Engineer: The target is 50S ribosomal protein L17: MSYIHKKGFDSARRKMITRQQCSDLISYGQITTKLSCARSTQRYFEKLITLAKEDNLITKRKAYSIVLRTSKFTREELVKKLFEELAKKYKSRKGGYTRLLKTSEGSYLLQLV

The starting binder is a nanobody: EVQLVESGGGLVQPGGSLTLSCAASGFTSAGYSMAWYRQAPGKKRELVAGVFRDGSTIYMDSVKGRFTISRDNAKNSVYLQMNSLRAEDTAVYYCAAFSEPNGDLEIAYWGQGTLVTVSS

Computed backbone of the complex, before any changes:
């Protein structure tokens, strides 16, 4: 009798959700999601901004491995926005690049500062 | 004792205007992001508008262009100017203050609410 393959499935799905939400955050400046997803995405995204502050081949390759296309932008366009717009915007800021705000029961807005 | 006290609610005709006030006491509101929420009968409490510590604002689509949030740090107060009111704006309006534990905005304090009724 097969067991639920919860751990592996949940981890892969959670990573994919987080990557897509980070990409949407670059693309649209904000997302609406549930708290658990919002906190994971927030933490991962702030590391992504910190990574992008150093613009070199290694950091670019890492960003390409994380960022996905969105309905509005290709992966390449989003990586360009990350390095050329967002990383420069937050260059002097040490963390705190996003804020999380409850919109209704079970719904949260994660937004670029 | 920390309090948020809303006032200015009442009965108004469609197309009318109201100004809601939220007076903070027991803390300095300038160190907090502030927001207005509302709850209509039988519905979930929902964000209406927010004003952050850096002065930036946010509005839900349902009120954008009609409502204006502002703050007066010297008076320790937050305001919501509501114009072009509609029946669907009928709700109890709540003021909220956010703290930033661990970098997240979390509601630290709620007000008691003020009723706005938009009716002919």
């Amino acid at each position: 009798m097969s067991y639920i393959h919860k751990k592996g499935f949940d981890s892969a799905r959670r990573k994919m959700i987080t990557r897509q939400q980070c990409s949407d955050l670059i693309s649209y400046g904000q997302i609406t999601t549930k708290l658990s997803c919002a906190r994971s995405t927030q933490r991962y995204f702030e590391k992504l901004i910190t990574l992008a502050k150093e613009d070199n081949l290694i950091t670019k390759r890492k960003a390409y491995s994380i960022v996905l296309r969105t309905s509005k932008f290709t992966r390449e366009e989003l990586v360009k926005k990350l390095f050329e717009e967002l990383a420069k915007k937050y260059k002097s800021r040490k963390g705190g690049y996003t804020r999380l705000l409850k919109t209704s029961e079970g719904s949260y807005l994660l937004q670029l500062v | 004792e920390v309090q948020l006290v809303e006032s200015g609610g009442g009965l108004v005709q469609p197309g009318g205007s109201l100004t809601l006030s939220c007076a903070a006491s027991g803390f300095t509101s300038a160190g907090y992001s502030m927001a207005w929420y509302r709850q209509a009968p039988g519905k979930k409490r929902e964000l209406v508008a927010g004003v952050f510590r850096d002065g930036s604002t946010i509005y839900m689509d349902s009120v954008k262009g009609r409502f204006t949030i502002s703050r007066d740090n010297a008076k320790n107060s937050v305001y919501l100017q509501m114009n072009s009111l509609r029946a669907e704006d009928t709700a109890v309006y709540y003021c909220a203050a956010f703290s930033e534990p661990n970098g997240d905005l979390e509601i630290a304090y709620w007000g008691q609410g003020t009723l706005v009724t938009v009716s002919s």

Numbering runs sequentially along each chain. How does the binder sit?

Analyst: It lies against the target's strands. Binder Phe52, Phe98 and Leu47 gather around target Leu101, while binder Phe52, Asp54, Ser56 and Leu105 meet target Arg99. The binder's framework also hydrogen-bonds to the backbone of target Lys102 and Thr103. None of these binders has been made or tested; structures and binding effects alike are predictions.

Engineer: In CDR2, Phe52 rests on target Arg99 and Leu101, and binder Ile58 on target Leu109. How does p.Phe52Pro with p.Ile58Leu rank against this parent?

Analyst: Far below it in predicted binding, with no reliable pose. Proline removes the aromatic face and may distort the loop.

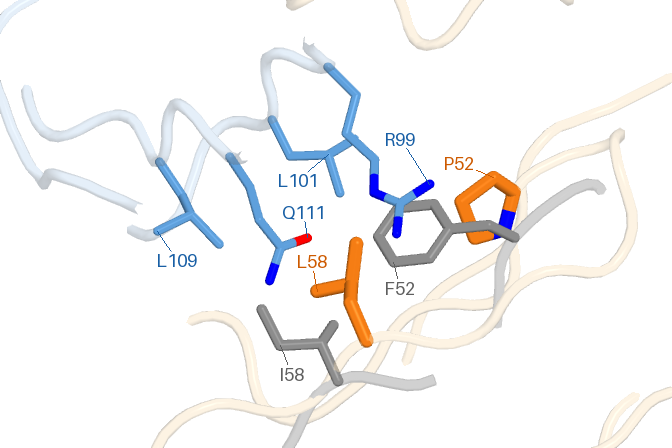
Mutations p.Ile58Leu and p.Phe52Pro near target Arg99, Leu101 and Leu109, with old side chains gray, new ones orange and target residues blue. These views use one predicted model apiece and draw its polar contacts as dashes; the text goes by what most predictions agree on, which may be fewer bonds.

Engineer: CDR3's Leu105 lies against target Arg99 and Leu100. Is p.Leu105Tyr with p.Phe52Gln beneficial?

Analyst: No, it is predicted to be very detrimental. The placement becomes uncertain; glutamine may cover target Leu101 poorly, or tyrosine may crowd its neighbors.

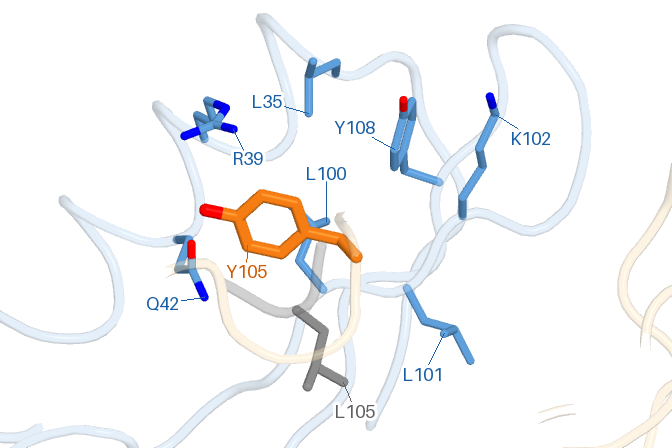
Mutation p.Leu105Tyr, overlaid on the parent's pose, near target Leu100 and Leu101.

Engineer: Back at the CDR2 contacts with target Leu101 and Leu109, p.Phe52Glu with p.Ile58Tyr: keep or toss?

Analyst: Toss; predicted binding worsens sharply. No dependable pose emerges, possibly because burying a charge against leucine is costly.

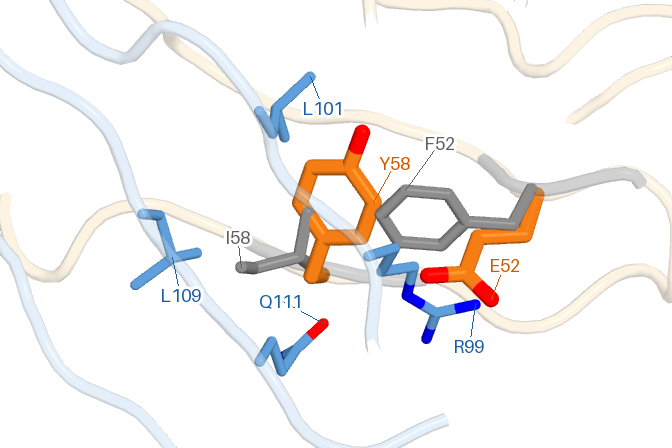
Mutations p.Ile58Tyr and p.Phe52Glu, overlaid on the parent's pose, near target Leu101 and Leu109.

Engineer: CDR3's Phe98 shares target Leu101 with binder Phe52. What should p.Phe52Asp with p.Phe98Tyr do to binding?

Analyst: Probably weaken it greatly. The contacts are unresolved, but both mutations add polarity around a hydrophobic residue.

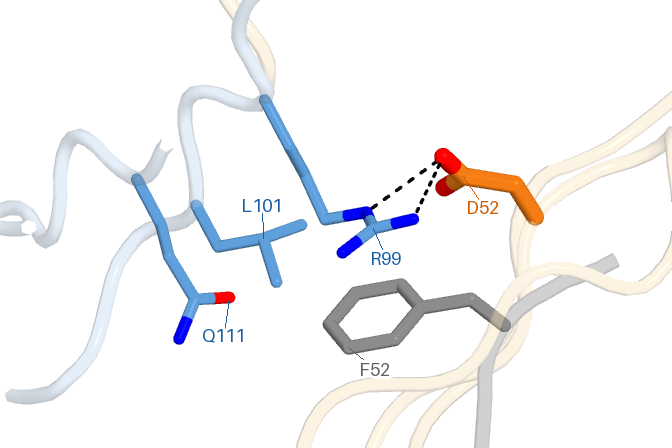
Mutation p.Phe52Asp near target Arg99 and Leu101.

Engineer: CDR3's Asp104 salt-bridges target Arg39 and hydrogen-bonds to target Gln42. Where does p.Asp104Thr with p.Phe52Gln rank?

Analyst: Far below the parent, as modelled, without a settled pose. Losing either the ring or the charge could be responsible.

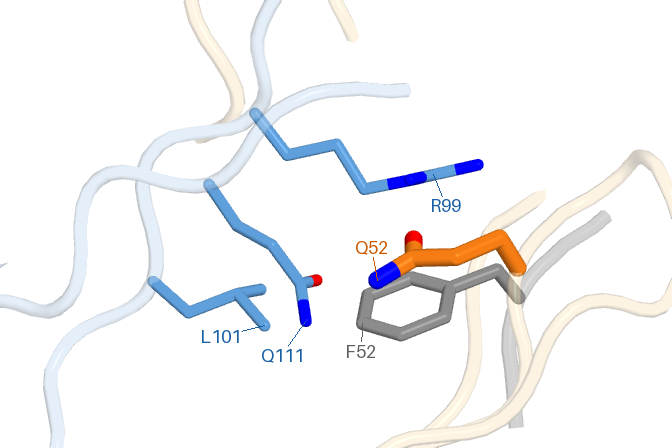
Mutation p.Phe52Gln near target Arg99 and Leu101.

Engineer: CDR2's Asp54 forms a salt bridge with target Arg99. Does p.Asp54Glu with p.Phe52Leu help?

Analyst: No, it is predicted to hurt. The pose is uncertain, but since charge and hydrophobicity are conserved, shape and reach probably matter too.

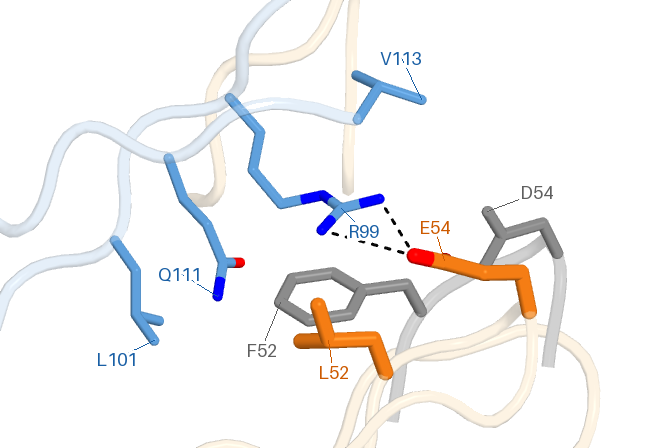
Mutations p.Phe52Leu and p.Asp54Glu near target Arg99 and Leu101.

Engineer: CDR1's Met34 has no consistent target contact, and binder Phe98 touches target Leu101. Keep or toss p.Met34Arg with p.Phe98Met?

Analyst: Keep; predicted binding improves, and this candidate becomes the parent. Binder Met98 still meets target Leu101, and binder Arg34 finds no lasting partner. Flexible methionine might fit better, but the contacts don't explain the gain.

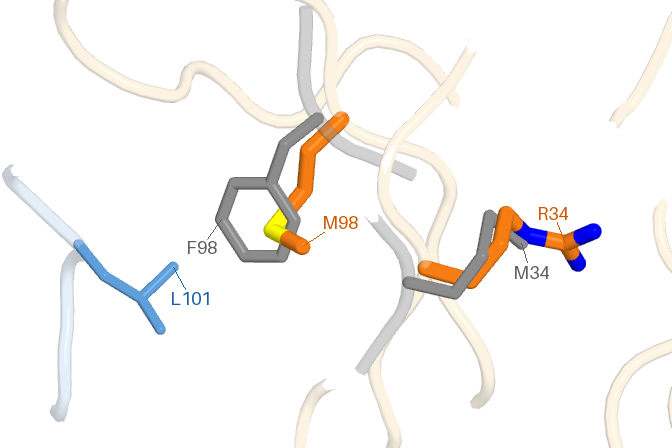
Mutations p.Phe98Met and p.Met34Arg, shown with target Leu101.

Engineer: CDR2's Ser56 now only grazes target Arg99, which binder Phe52 still covers. What do you expect from p.Phe52Glu with p.Ser56Trp?

Analyst: Probably much weaker binding. There is no trustworthy pose; a ring added nearby apparently cannot replace the one removed.

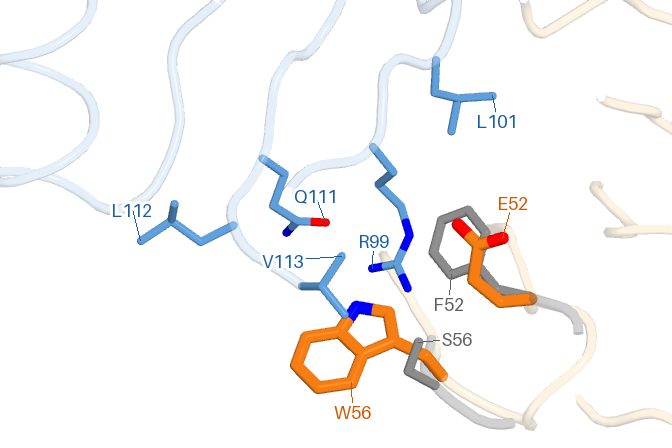
Mutations p.Phe52Glu and p.Ser56Trp, overlaid on the parent's pose, near target Arg99 and Leu101.

Engineer: Binder Asp54 pairs with target Arg99, and CDR3's Gly103 brushes target Gln42. How does p.Asp54Tyr with p.Gly103Asp rank?

Analyst: Far below the parent in the predictions, with its placement unclear. Tyrosine cannot form the salt bridge, and replacing glycine may restrict the loop.

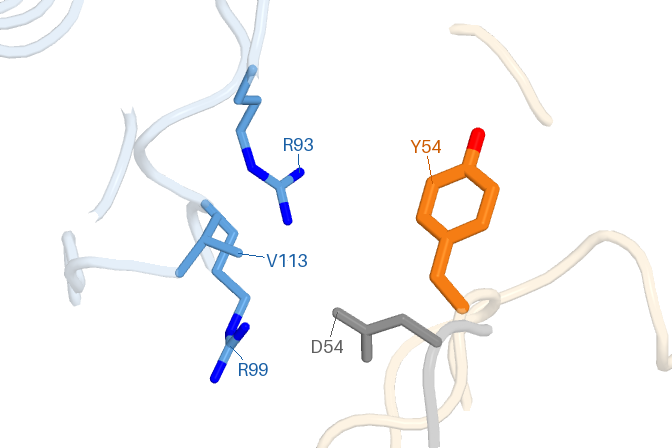
Mutation p.Asp54Tyr near target Arg93, Arg99 and Val113.

Engineer: Binder Ile58 contacts target Leu109, and binder Met98 target Leu101. Is p.Ile58Val with p.Met98Leu beneficial?

Analyst: No, its computed effect is negligible, so the parent stays. Binder Leu98 keeps its contact, while Val58 skims target Gln30, Leu109 and Gln111. Both sites seem to tolerate modest hydrophobic swaps.

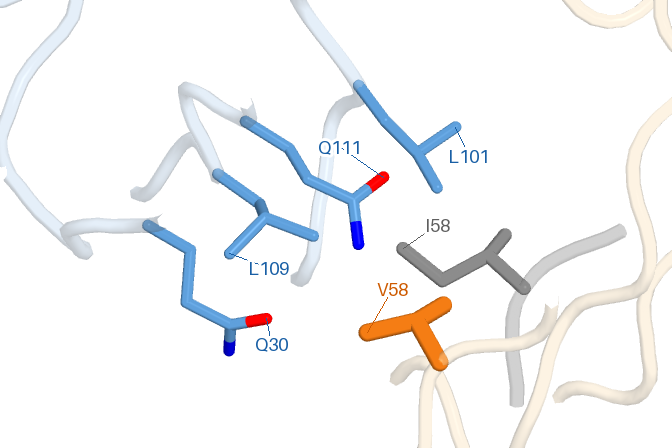
Mutation p.Ile58Val near target Gln30, Leu109 and Gln111.

Engineer: Binder Asp54 and Ser56 both face target Arg99. Keep or toss p.Asp54Glu with p.Ser56Ala?

Analyst: Toss; modelled binding falls steeply, leaving no credible pose. Glutamate may overshoot the salt bridge, or serine's hydroxyl may be missed.

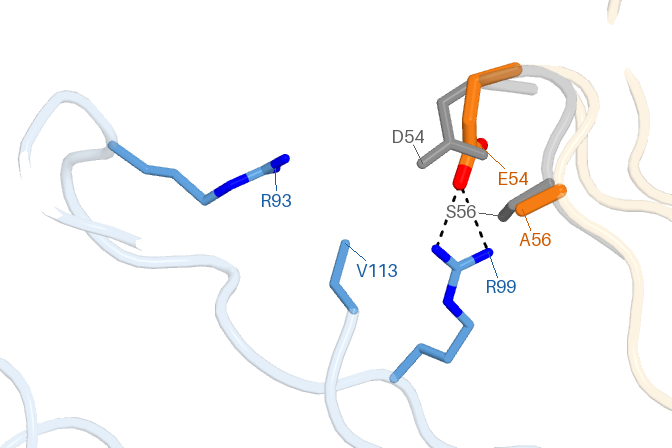
Mutations p.Asp54Glu and p.Ser56Ala near target Arg93 and Arg99.

Engineer: Binder Phe52 and Met98 both touch target Leu101. What should p.Phe52Tyr with p.Met98Leu do?

Analyst: I expect it to weaken binding. Binder Leu98 still reaches target Leu101, but binder Tyr52 keeps only target Arg99, and binder Leu105 loses a backbone hydrogen bond to target Leu100. New contacts from binder Tyr37 to target Lys102 and binder Ile58 to target Gln111 don't compensate. The added hydroxyl is the likelier cause, since p.Met98Leu appears in an earlier neutral pair.

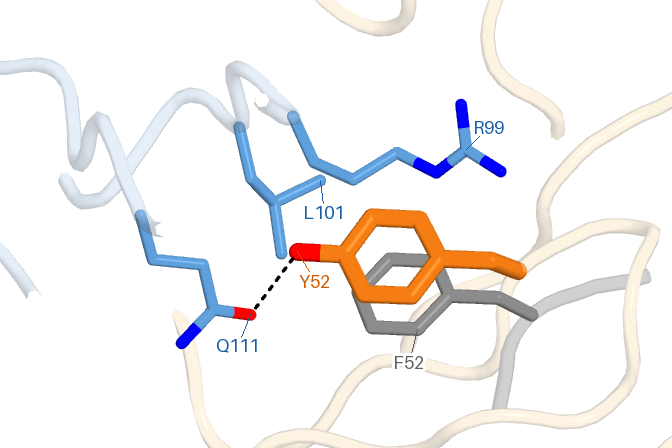
Mutation p.Phe52Tyr near target Arg99 and Leu101.

Engineer: How does p.Phe52Asp with p.Asp54Trp rank, replacing both the ring and the acid that meet target Arg99?

Analyst: Far below the parent, by prediction. No pose is convincing, which suggests that an aromatic and an acid cannot simply trade places.

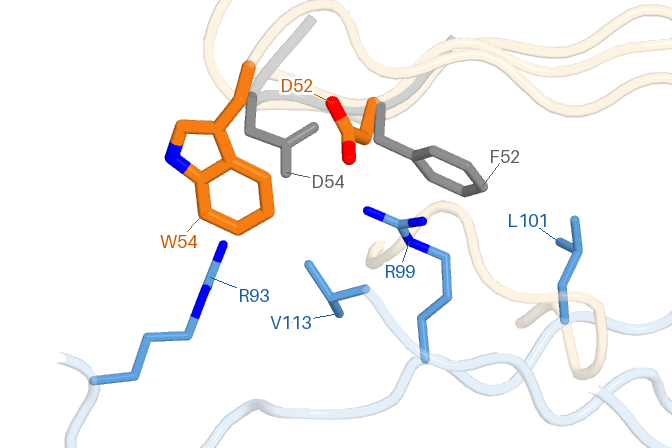
Mutations p.Phe52Asp and p.Asp54Trp, overlaid on the parent's pose, near target Arg99 and Leu101.

Engineer: Is p.Asp54Trp with p.Ile58Leu beneficial, at the bridge to target Arg99 and the contact with target Leu109?

Analyst: No, it is computed to be detrimental. Binder Leu58 retains target Leu109, and binder Trp54 lies on target Arg99 and Val113. That arginine loses binder Phe52 and sits near the like charge of binder Arg53, though a new salt bridge from binder Glu100 may soften the damage.

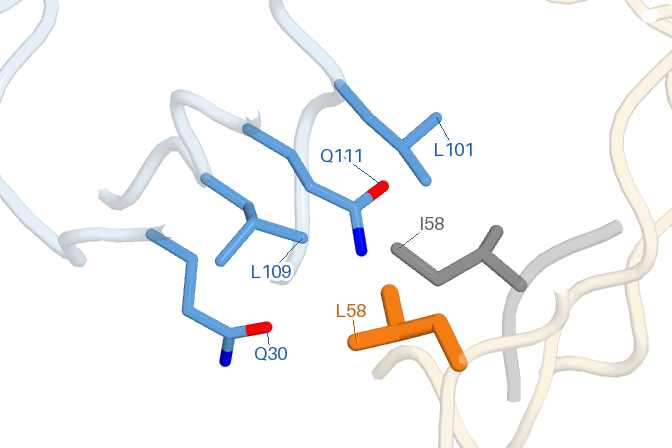
Mutation p.Ile58Leu near target Leu101 and Leu109.

Engineer: Binder Asp104 now rests on target Leu100, with binder Ile58 still on target Leu109. Keep or toss p.Ile58Val with p.Asp104Asn?

Analyst: Keep; computed binding improves, making this the parent. Binder Asn104 holds target Leu100 and hydrogen-bonds to target Gln42, while binder Val58 lightly touches target Leu101, Leu109 and Gln111. A neutral amide may suit a leucine neighbor better than a charge does, though its effect isn't isolated.

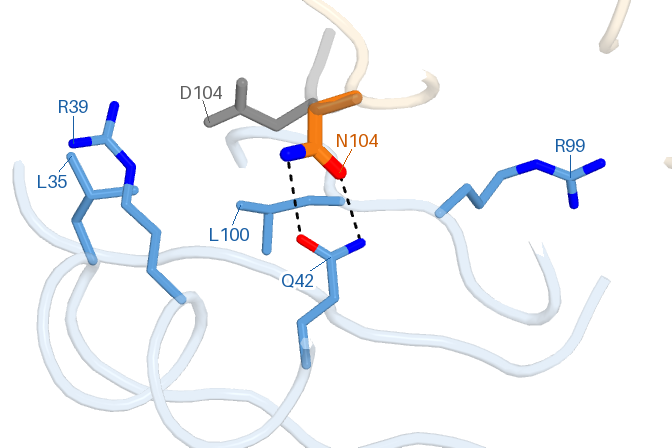
Mutation p.Asp104Asn near target Arg39, Gln42 and Leu100.

Engineer: Binder Val58 has only those light contacts, and CDR3's Asn102 has no steady partner. What do you expect from p.Val58Leu with p.Asn102Asp?

Analyst: Probably no real change in binding, so the parent stands. Binder Leu58 settles on target Leu109 and binder Leu105 gains target Arg99, while binder Asp102 stays unengaged. Extra contact evidently need not bring a gain.

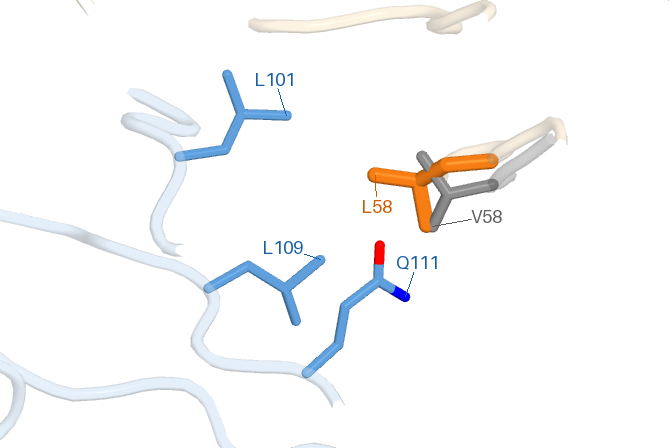
Mutation p.Val58Leu near target Leu101, Leu109 and Gln111.

Engineer: CDR3's Pro101 also lacks a steady target contact. How does p.Pro101Arg with p.Val58Leu rank?

Analyst: Above the parent in predicted binding, and it takes over. Binder Leu58 meets target Leu101 and Leu109, while binder Arg101 has no stable partner. Binder Gly103 gains a backbone hydrogen bond with target Leu100, and binder Leu105 gains target Arg99, but binder Asn104 releases target Gln42 and Leu100. Removing proline may let CDR3 align with the strand, although both mutations could contribute.

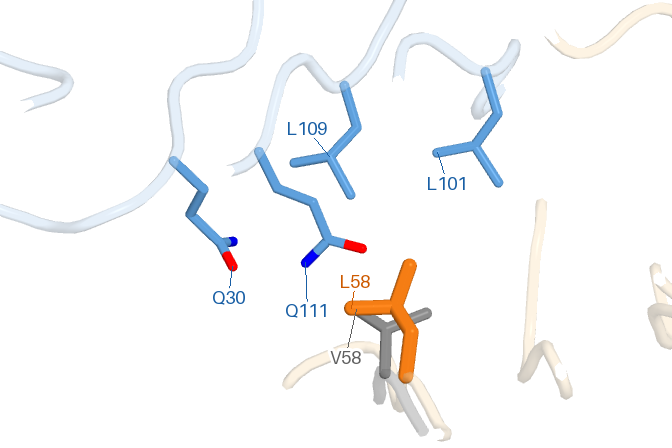
Mutation p.Val58Leu near target Gln30, Leu101 and Leu109.

Engineer: Binder Phe52 still covers target Arg99 and Leu101, while binder Met98 just brushes the latter. Does p.Phe52Glu with p.Met98Ile help?

Analyst: No, the predicted loss is large, and the pose is unreliable. The revised interface probably still depends on that ring.

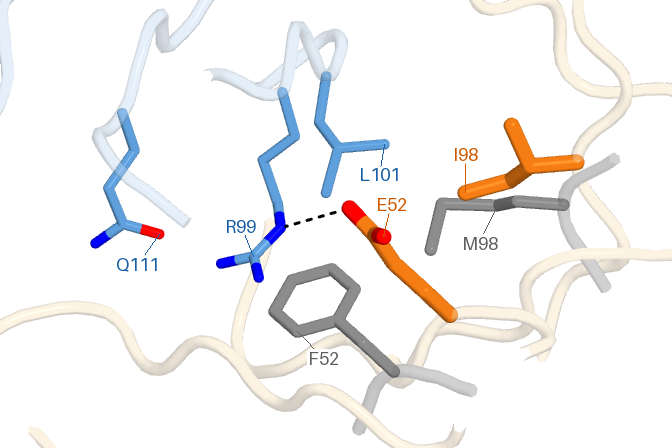
Mutations p.Phe52Glu and p.Met98Ile near target Arg99 and Leu101.

Engineer: Binder Ser56 grazes target Arg99. Binder Leu105 lies against target Arg99 and Leu101 and shares a backbone hydrogen bond with target Leu100. Keep or toss p.Ser56Trp with p.Leu105Glu?

Analyst: Toss; expected binding worsens greatly. Binder Glu105 keeps the backbone bond and target Leu101 but loses target Arg99, despite their opposite charges. Binder Trp56 hardly reaches that arginine, and binder Asn104 regains target Leu100. Burying glutamate may be costly, as may tryptophan's bulk.

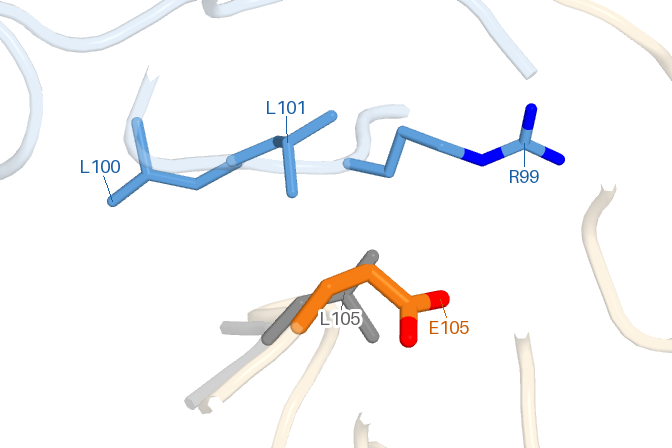
Mutation p.Leu105Glu near target Arg99, Leu100 and Leu101.

Engineer: Which candidate is best overall?

Analyst: The one carrying p.Met34Arg, p.Ile58Leu, p.Phe98Met, p.Pro101Arg and p.Asp104Asn. Its predicted binding is far better than the starting design's, with moderate confidence in the interface.

Its sequence is: EVQLVESGGGLVQPGGSLTLSCAASGFTSAGYSRAWYRQAPGKKRELVAGVFRDGSTLYMDSVKGRFTISRDNAKNSVYLQMNSLRAEDTAVYYCAAMSERNGNLEIAYWGQGTLVTVSS

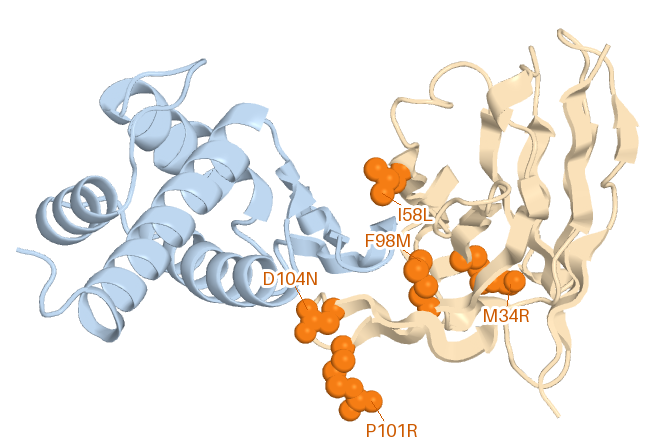
The final complex, with the target pale blue, the binder pale orange and side chains that differ from the start as orange spheres.

Engineer: What does this target want from a binder?

Analyst: The predictions favor hydrophobic cover over target Leu101 and the stem of target Arg99, with a short acid at that arginine's charged tip. In the binder, that means Phe52, Leu105 and Asp54, with Leu58 extending the cover to target Leu109. They also favor hydrogen bonds to the strand's backbone: binder Gly103 and Leu105 to target Leu100, binder Tyr37 to target Lys102, and binder Leu47 to target Thr103.

The predicted gains come around that core, with aliphatic residues at binder position 58, methionine at 98, asparagine at 104, and arginines at 34 and 101 that make no steady contact. Because the mutations come in pairs, individual credit remains an inference. Every candidate that replaces binder Phe52, Asp54 or Leu105 fares worse, so the predictions favor leaving those alone, and especially avoiding charged or polar side chains at 52 and 105.